# Mutating a minibinder against a NUDIX hydrolase

The target, a NUDIX hydrolase: MRVEPRRAASLPAGLRRRPYCGKVPVPTPAPPEGRPPVRPTLRRVDETSAGGLVLDRLGPTARGALIGRMDRRGRLLWSLPKGHVEKGEAEPETAVREVAEETGIRGTVVGKLGAIDFWFVADGRRVHKTVHHYLLVADDPVHGLELSDADVEVSEVAWVPLAELAGRLAYADERRLLERVPALLAETA

The starting minibinder: MEELLEELLEKFKEAGYEEEDFQLNNPTEEGEPVPVQLDPDVDKEDAREVLKDLIEEYNLEIV

Modelled complex:
Amino acid sequence: MRVEPRRAASLPAGLRRRPYCGKVPVPTPAPPEGRPPVRPTLRRVDETSAGGLVLDRLGPTARGALIGRMDRRGRLLWSLPKGHVEKGEAEPETAVREVAEETGIRGTVVGKLGAIDFWFVADGRRVHKTVHHYLLVADDPVHGLELSDADVEVSEVAWVPLAELAGRLAYADERRLLERVPALLAETA
Amino acid sequence: MEELLEELLEKFKEAGYEEEDFQLNNPTEEGEPVPVQLDPDVDKEDAREVLKDLIEEYNLEIV
């Protein structure tokens, strides 16, 4: 019996998709040539995003929607939906929009979980990114999860029980945000 | 933090890591170690060993 000679496993791993710095900037003109070395040498860019955790209901039996993105080695990493704040958009509006785009769930803001700052390099630029996270509740609890369109790097979406969220999230800063969920739920109860 | 990031990029590269292998997060409060979040593909225990001197010199914490 002949073994299939083609292995496609390396192609997805070569995409270099990282959940919080995995975006590839749109094509830009080549930078000016001959730039003198300066310390610090990299250009600084500030980026602001918003997103959050949408719950299917309020209360201790709630489930939250997480998104799965493939890392550069093809492993599925779970994280909170988020995206860039667009011109003229308030952060809570961005959170509602991005959560809906990435999970298919429209929600209403319950309160703020917090903000996460990170510093990294992308395309030769120093990026300071701030992500404002909100707790949301789904407007329609019977609404099913829906993968966003193909131009979003989300591979999977899932409802995850509240008690299991910390074990599922790949990133420590997002896990820390969960610490505020009980307080926000108590305020709405 | 921008200056720290740029300096660590060179040091991490010398130790065999890529620019996209790490990011810096906010410390809980001033004076606390700066959290370094590694790409999940990177073995944290290996990184703690390889970067031991950098972790101490720059007051870092692999998270």
């Amino acid at each position: 019996m002949r073994v299939e000679p083609r292995r496609a496993a390396s192609l997805p791993a070569g995409l270099r998709r990282r959940p919080y710095c995995g975006k590839v900037p749109v094509p830009t003109p080549a930078p000016p040539e001959g730039r003198p070395p300066v310390r610090p040498t990299l250009r600084r860019v500030d980026e602001t995003s918003a997103g959050g955790l949408v719950l299917d209901r309020l209360g201790p039996t709630a489930r939250g929607a997480l998104i799965g993105r493939m890392d550069r080695r093809g492993r599925l990493l779970w994280s909170l939906p988020k995206g860039h704040v667009e011109k003229g958009e308030a952060e809570p509006e961005t959170a509602v929009r991005e959560v809906a785009e990435e999970t298919g769930i429209r929600g209403t803001v319950v309160g703020k979980l917090g903000a996460i700052d990170f510093w990294f390099v992308a395309d030769g630029r120093r990026v300071h990114k701030t992500v404002h996270h909100y707790l949301l509740v789904a407007d329609d609890p019977v609404h099913g999860l829906e993968l966003s369109d193909a131009d979003v790097e989300v591979s999977e979406v899932a409802w995850v029980p509240l008690a299991e969220l910390a074990g599922r999230l790949a990133y420590a800063d997002e896990r820390r945000l969960l610490e505020r969920v009980p307080a926000l739920l108590a305020e709405t109860a | 933090m921008e200056e720290l990031l740029e300096e660590l990029l060179e040091k991490f590269k010398e130790a065999g890591y890529e620019e996209e292998d790490f990011q810096l997060n906010n410390p809980t409060e001033e004076g606390e170690p700066v959290p370094v979040q590694l790409d999940p593909d990177v073995d944290k225990e290996d990184a703690r060993e390889v970067l031991k001197d950098l972790i101490e010199e720059y007051n870092l914490e692999i998270v």

The site centres on a target strand running through Asp117, Phe118, Trp119, Phe120 and Val121. Around it lie the target's Tyr171, Asp173 and several arginines. Every structure here, and every gain, loss or tie, is a computed estimate rather than a measurement.

## Trial 1: leucine 5 to tryptophan

Leu5, in the binder's first helix, rests against target Trp119, Phe120 and Val121. Would tryptophan strengthen the predicted grip?

Result: No, the predicted grip is far weaker, and Leu5 stays. No reliable bound arrangement emerges, suggesting that the large ring cannot fit this hydrophobic patch.

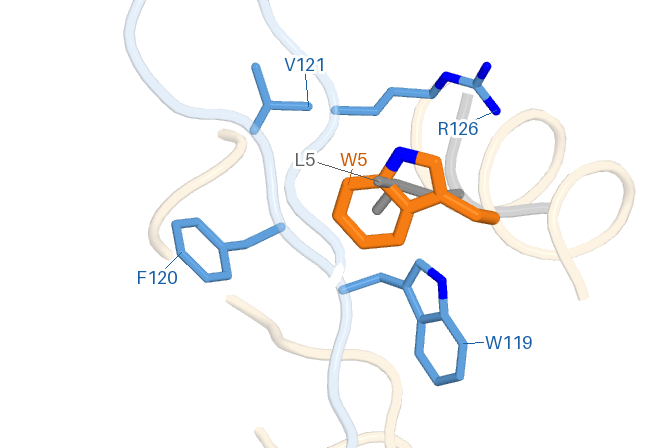
Leucine 5 to tryptophan, with the old side chain gray, the new one orange, and target Trp119, Phe120, Val121 and Arg126 blue. In every panel, a dashed line is a polar contact in that particular model; a bond that most other predictions lack is treated as absent in the text.

## Trial 2: aspartate 21 to glutamate

Binder loop residue Asp21 forms a salt bridge with target Arg72. With glutamate here, would the modelled binder hold more firmly?

Result: No, it is predicted to hold about as firmly, so Asp21 stays. Glu21 finds no lasting partner, and the binder shifts, losing links to target Asp173 and Arg75. The original bridge appears dispensable.

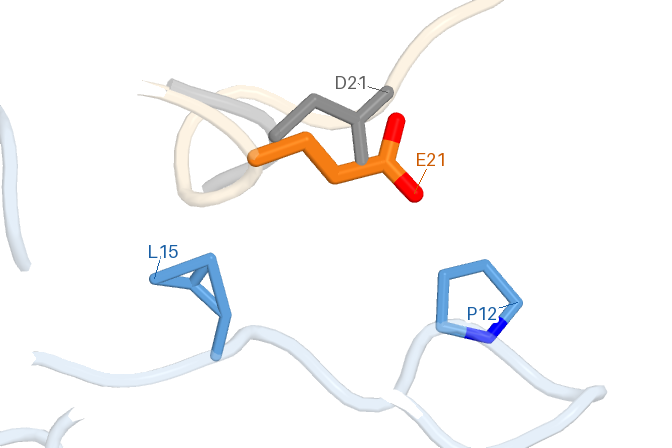
Aspartate 21 to glutamate, with target Pro12 and Leu15 and the old binder overlaid on the new pose.

## Trial 3: asparagine 26 to threonine

Binder loop residue Asn26 hydrogen-bonds to target Asp117 and touches target Trp119. Is threonine estimated to strengthen, weaken or preserve binding?

Result: It strengthens binding greatly, by this estimate, and is kept. Thr26 bonds to both the side chain and backbone of target Asp117, including a backbone-to-backbone link, while binder Gln23 gains a bond to target Asp173. Threonine favors extended backbones, which may help it pair with the target strand.

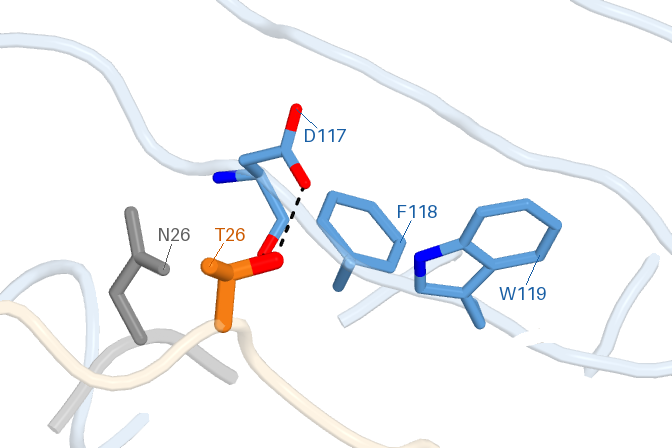
Asparagine 26 to threonine, with target Asp117, Phe118 and Trp119.

## Trial 4: glutamate 6 to aspartate and glutamate 18 to aspartate

Glu6, in the binder's first helix, bridges to target Arg126 and contacts target Pro40, Thr41 and Leu42. Binder loop residue Glu18 has no regular target partner. Suppose both become aspartate: what happens to predicted binding?

Result: It is predicted to improve, and both mutations join the best design so far. Asp6 keeps only the salt bridge, Asp18 remains unengaged, and binder Glu20 gains a bridge to target Arg72. A shift in the binder's seating may help, but neither mutation can be credited alone.

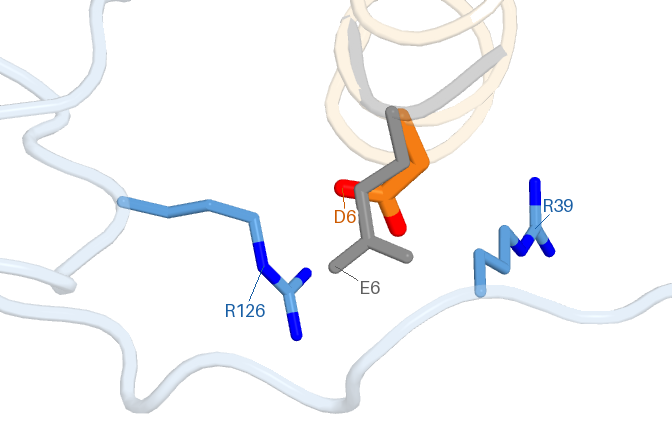
Glutamate 6 to aspartate, with target Arg39 and Arg126 and the old binder overlaid on the new pose.

## Trial 5: leucine 5 to lysine

Binder Leu5 now touches target Trp119, Phe120, Val121 and Arg126. Does lysine make a better predicted binder?

Result: No, a far worse one in the prediction, so Leu5 stays. The binder cannot be placed reliably, probably because a positive charge suits neither the hydrophobic patch nor the neighbouring arginine.

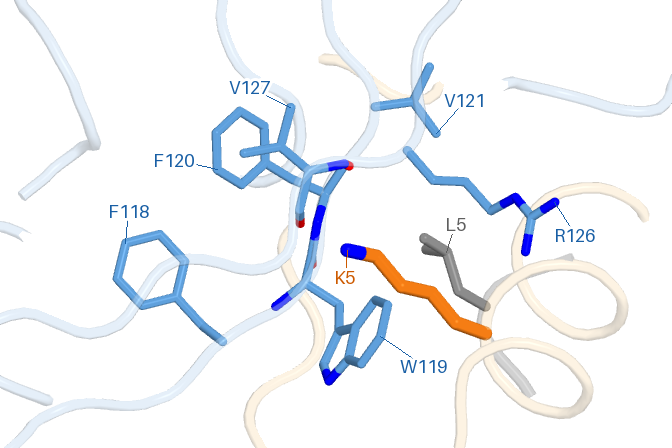
Leucine 5 to lysine, overlaid on the earlier pose, with target Trp119, Phe120, Val121 and Arg126.

## Trial 6: valine 63 to isoleucine

Val63, in the binder's third strand, lies against target Ala172. Does isoleucine tend to improve or spoil computed binding?

Result: It improves computed binding and is carried forward. Ile63 touches the same alanine as the binder shifts. Its extra carbon may fit more snugly, though the contacts show no clear cause.

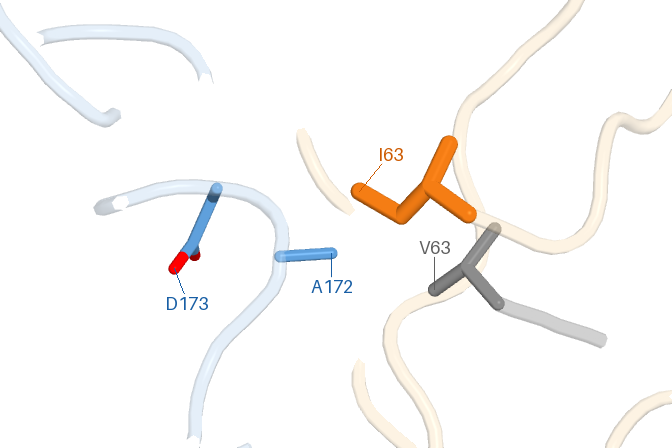
Valine 63 to isoleucine, with target Ala172 and Asp173.

## Trial 7: aspartate 6 to arginine

Binder Asp6 pairs with target Arg126. Would arginine strengthen the modelled grip?

Result: No, it greatly weakens the modelled grip, and Asp6 stays. Arg6 loses the bridge and lies against target Arg39, while binder Glu2 loses target Arg44 and Trp119. Trading attraction for repulsion probably outweighs the new bridges that form elsewhere.

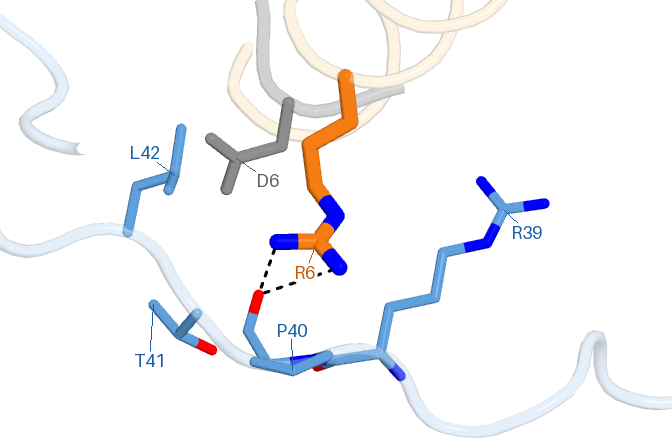
Aspartate 6 to arginine, with target Arg39, Pro40, Thr41 and Leu42 and the old binder overlaid on the new pose.

## Trial 8: glutamine 37 to tyrosine

Gln37, in the binder's second strand, touches target Tyr171 and hydrogen-bonds to the backbone of target Ala172 and Asp173. With tyrosine here, would the predicted hold be firmer?

Result: No, the predicted hold is much less firm, so Gln37 stays. Tyr37 only grazes target Ala172, and binder Gln23 loses its bond to target Asp173. The ring apparently cannot replace the amide's hydrogen bonds.

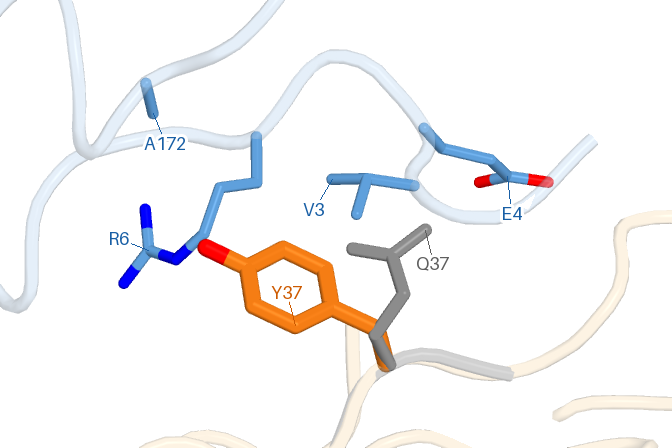
Glutamine 37 to tyrosine, with target Val3, Glu4, Arg6 and Ala172 and the old binder overlaid on the new pose.

## Trial 9: glutamate 20 to isoleucine

Binder loop residue Glu20 bridges to target Arg72, close to the like-charged target Glu4. Is isoleucine expected to strengthen, weaken or preserve binding?

Result: It weakens binding sharply, by this estimate, and Glu20 stays. No dependable complex is predicted, which suggests that this loop needs an acid facing the target's arginines.

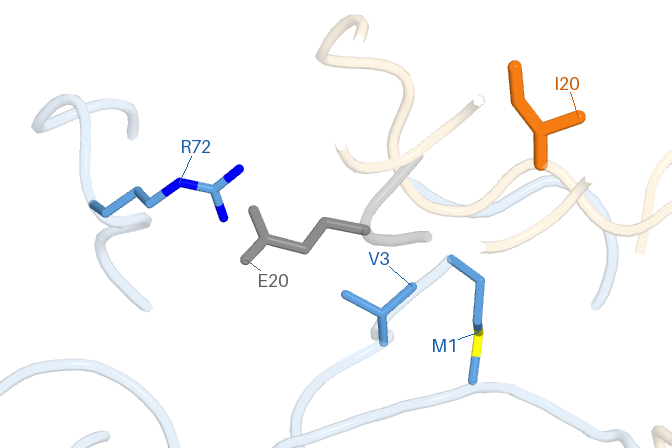
Glutamate 20 to isoleucine, overlaid on the earlier pose, with target Met1, Val3 and Arg72.

## Trial 10: aspartate 6 to valine

Suppose binder Asp6, with its bridge to target Arg126, becomes valine. What happens to modelled binding?

Result: It is predicted to weaken, so Asp6 stays. Val6 scarcely reaches that arginine. Removing the charge costs less than reversing it, consistent with an electrostatic role.

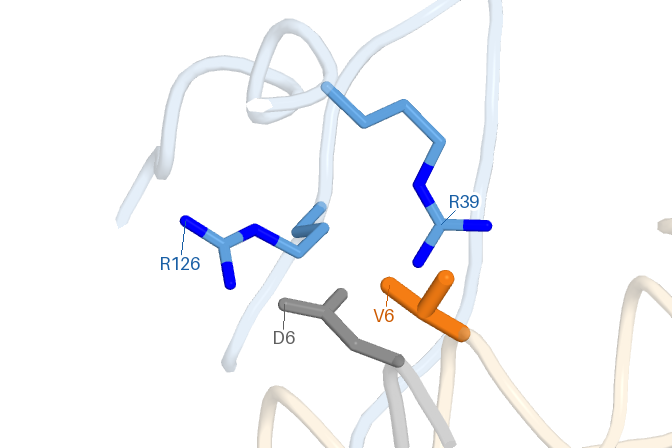
Aspartate 6 to valine, with target Arg39 and Arg126.

## Trial 11: asparagine 25 to glutamine

Asn25, in the binder's first strand, touches target Phe118 and hydrogen-bonds to target Asp173. Does glutamine make a better computed binder?

Result: No, it is computed to be worse, and Asn25 stays. Gln25 keeps both partners and adds target Ile116, but binder Gln23 and Thr26 each lose a hydrogen bond. The longer side chain may push its neighbours out of position.

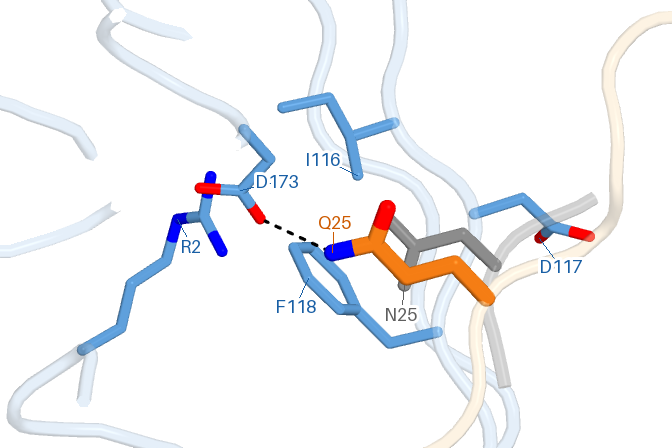
Asparagine 25 to glutamine, with target Ile116, Asp117, Phe118 and Asp173.

## Trial 12: methionine 1 to tryptophan

Met1, at the binder's tip, leans on target Trp119. Does tryptophan tend to improve or spoil predicted binding?

Result: It worsens predicted binding, so Met1 stays. Trp1 meets the same partner, but the binder shifts and its Glu2 loses a bridge to target Arg44. The added bulk seems to bring no compensating contact.

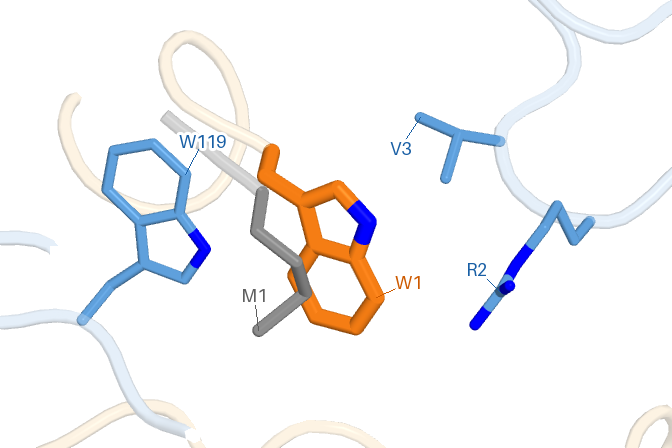
Methionine 1 to tryptophan, with target Arg2, Val3 and Trp119 and the old binder overlaid on the new pose.

## Trial 13: glutamate 20 to aspartate

Binder Glu20 pairs with target Arg72. Would aspartate strengthen the computed grip?

Result: No, computed binding stays roughly where it was, and Glu20 is retained. Asp20 bridges to target Arg16 instead. Set beside isoleucine, this suggests that charge matters more than length here.

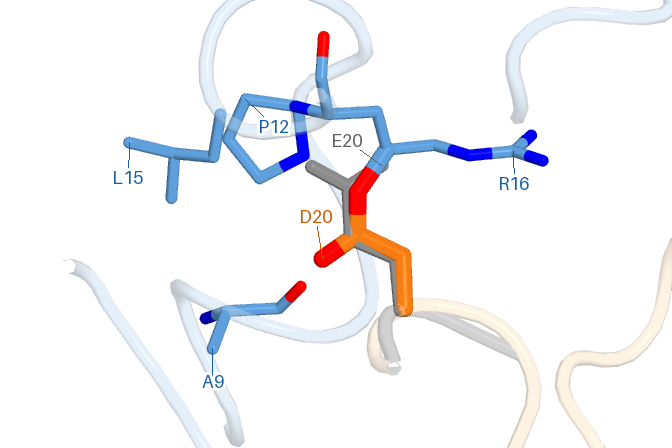
Glutamate 20 to aspartate, with target Pro12, Leu15 and Arg16 and the old binder overlaid on the new pose.

## Trial 14: glutamine 37 to isoleucine

Binder Gln37 contacts target Tyr171 and the backbone just after it. With isoleucine here, would the modelled binder hold more firmly?

Result: No, it is predicted to hold far less firmly, so Gln37 stays. Ile37 makes no persistent target contact. As with tyrosine, losing the amide's bonds is the likely cause.

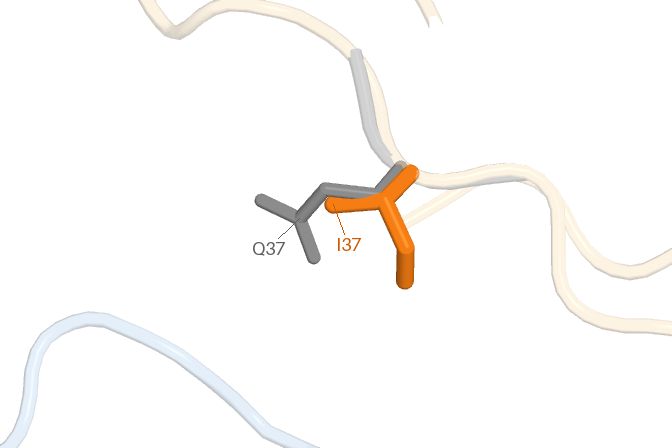
Glutamine 37 to isoleucine, with the old binder overlaid on the new pose and no target residue near enough to draw.

## Trial 15: threonine 28 to glutamate

Binder loop residue Thr28 has no consistent target partner. Is glutamate estimated to strengthen, weaken or preserve binding?

Result: It strengthens binding, by this estimate, and is kept. Glu28 lies against target Arg176 and forms a salt bridge, probably because it has the reach and charge that threonine lacks.

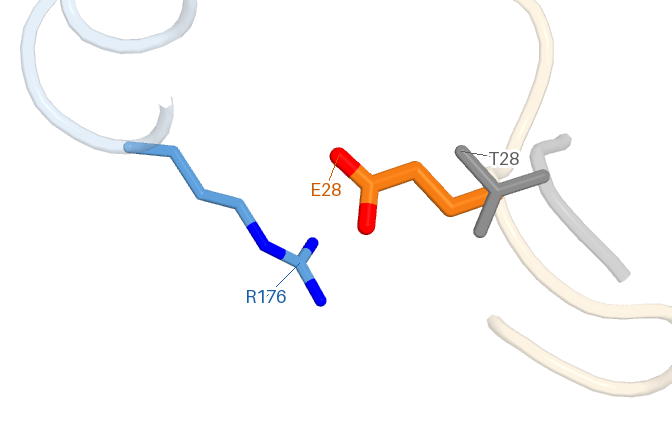
Threonine 28 to glutamate, with target Arg176.

## The resulting design

The best design overall carries Asp6, Asp18, Thr26, Glu28 and Ile63. Its interface is confidently modelled, and it is predicted to bind far better than the starting design.

Its sequence: MEELLDELLEKFKEAGYDEEDFQLNTPEEEGEPVPVQLDPDVDKEDAREVLKDLIEEYNLEII

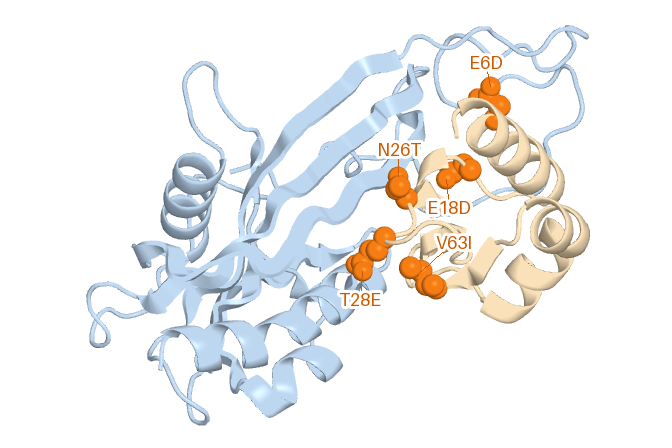
The final complex, with the target pale blue, the binder pale orange and the mutated side chains as orange spheres.

## What this target wants

The predictions favor backbone pairing with target Asp117 and Trp119, supplied by binder Thr26 and Leu24, with a short amide at binder position 25. They favor a medium-sized hydrophobe, leucine, at binder position 5, against target Trp119 to Val121. Around target Ala172, they prefer binder Gln37 for hydrogen bonding and Ile63 for nonpolar contact.

They also favor acids at binder positions 6, 20 and 28, facing target Arg126, Arg72 and Arg176 respectively. In the binder, they argue against removing the acids at 6 and 20, putting tryptophan or lysine at 5, enlarging residues 1 or 25, and replacing Gln37 with an aromatic or aliphatic side chain.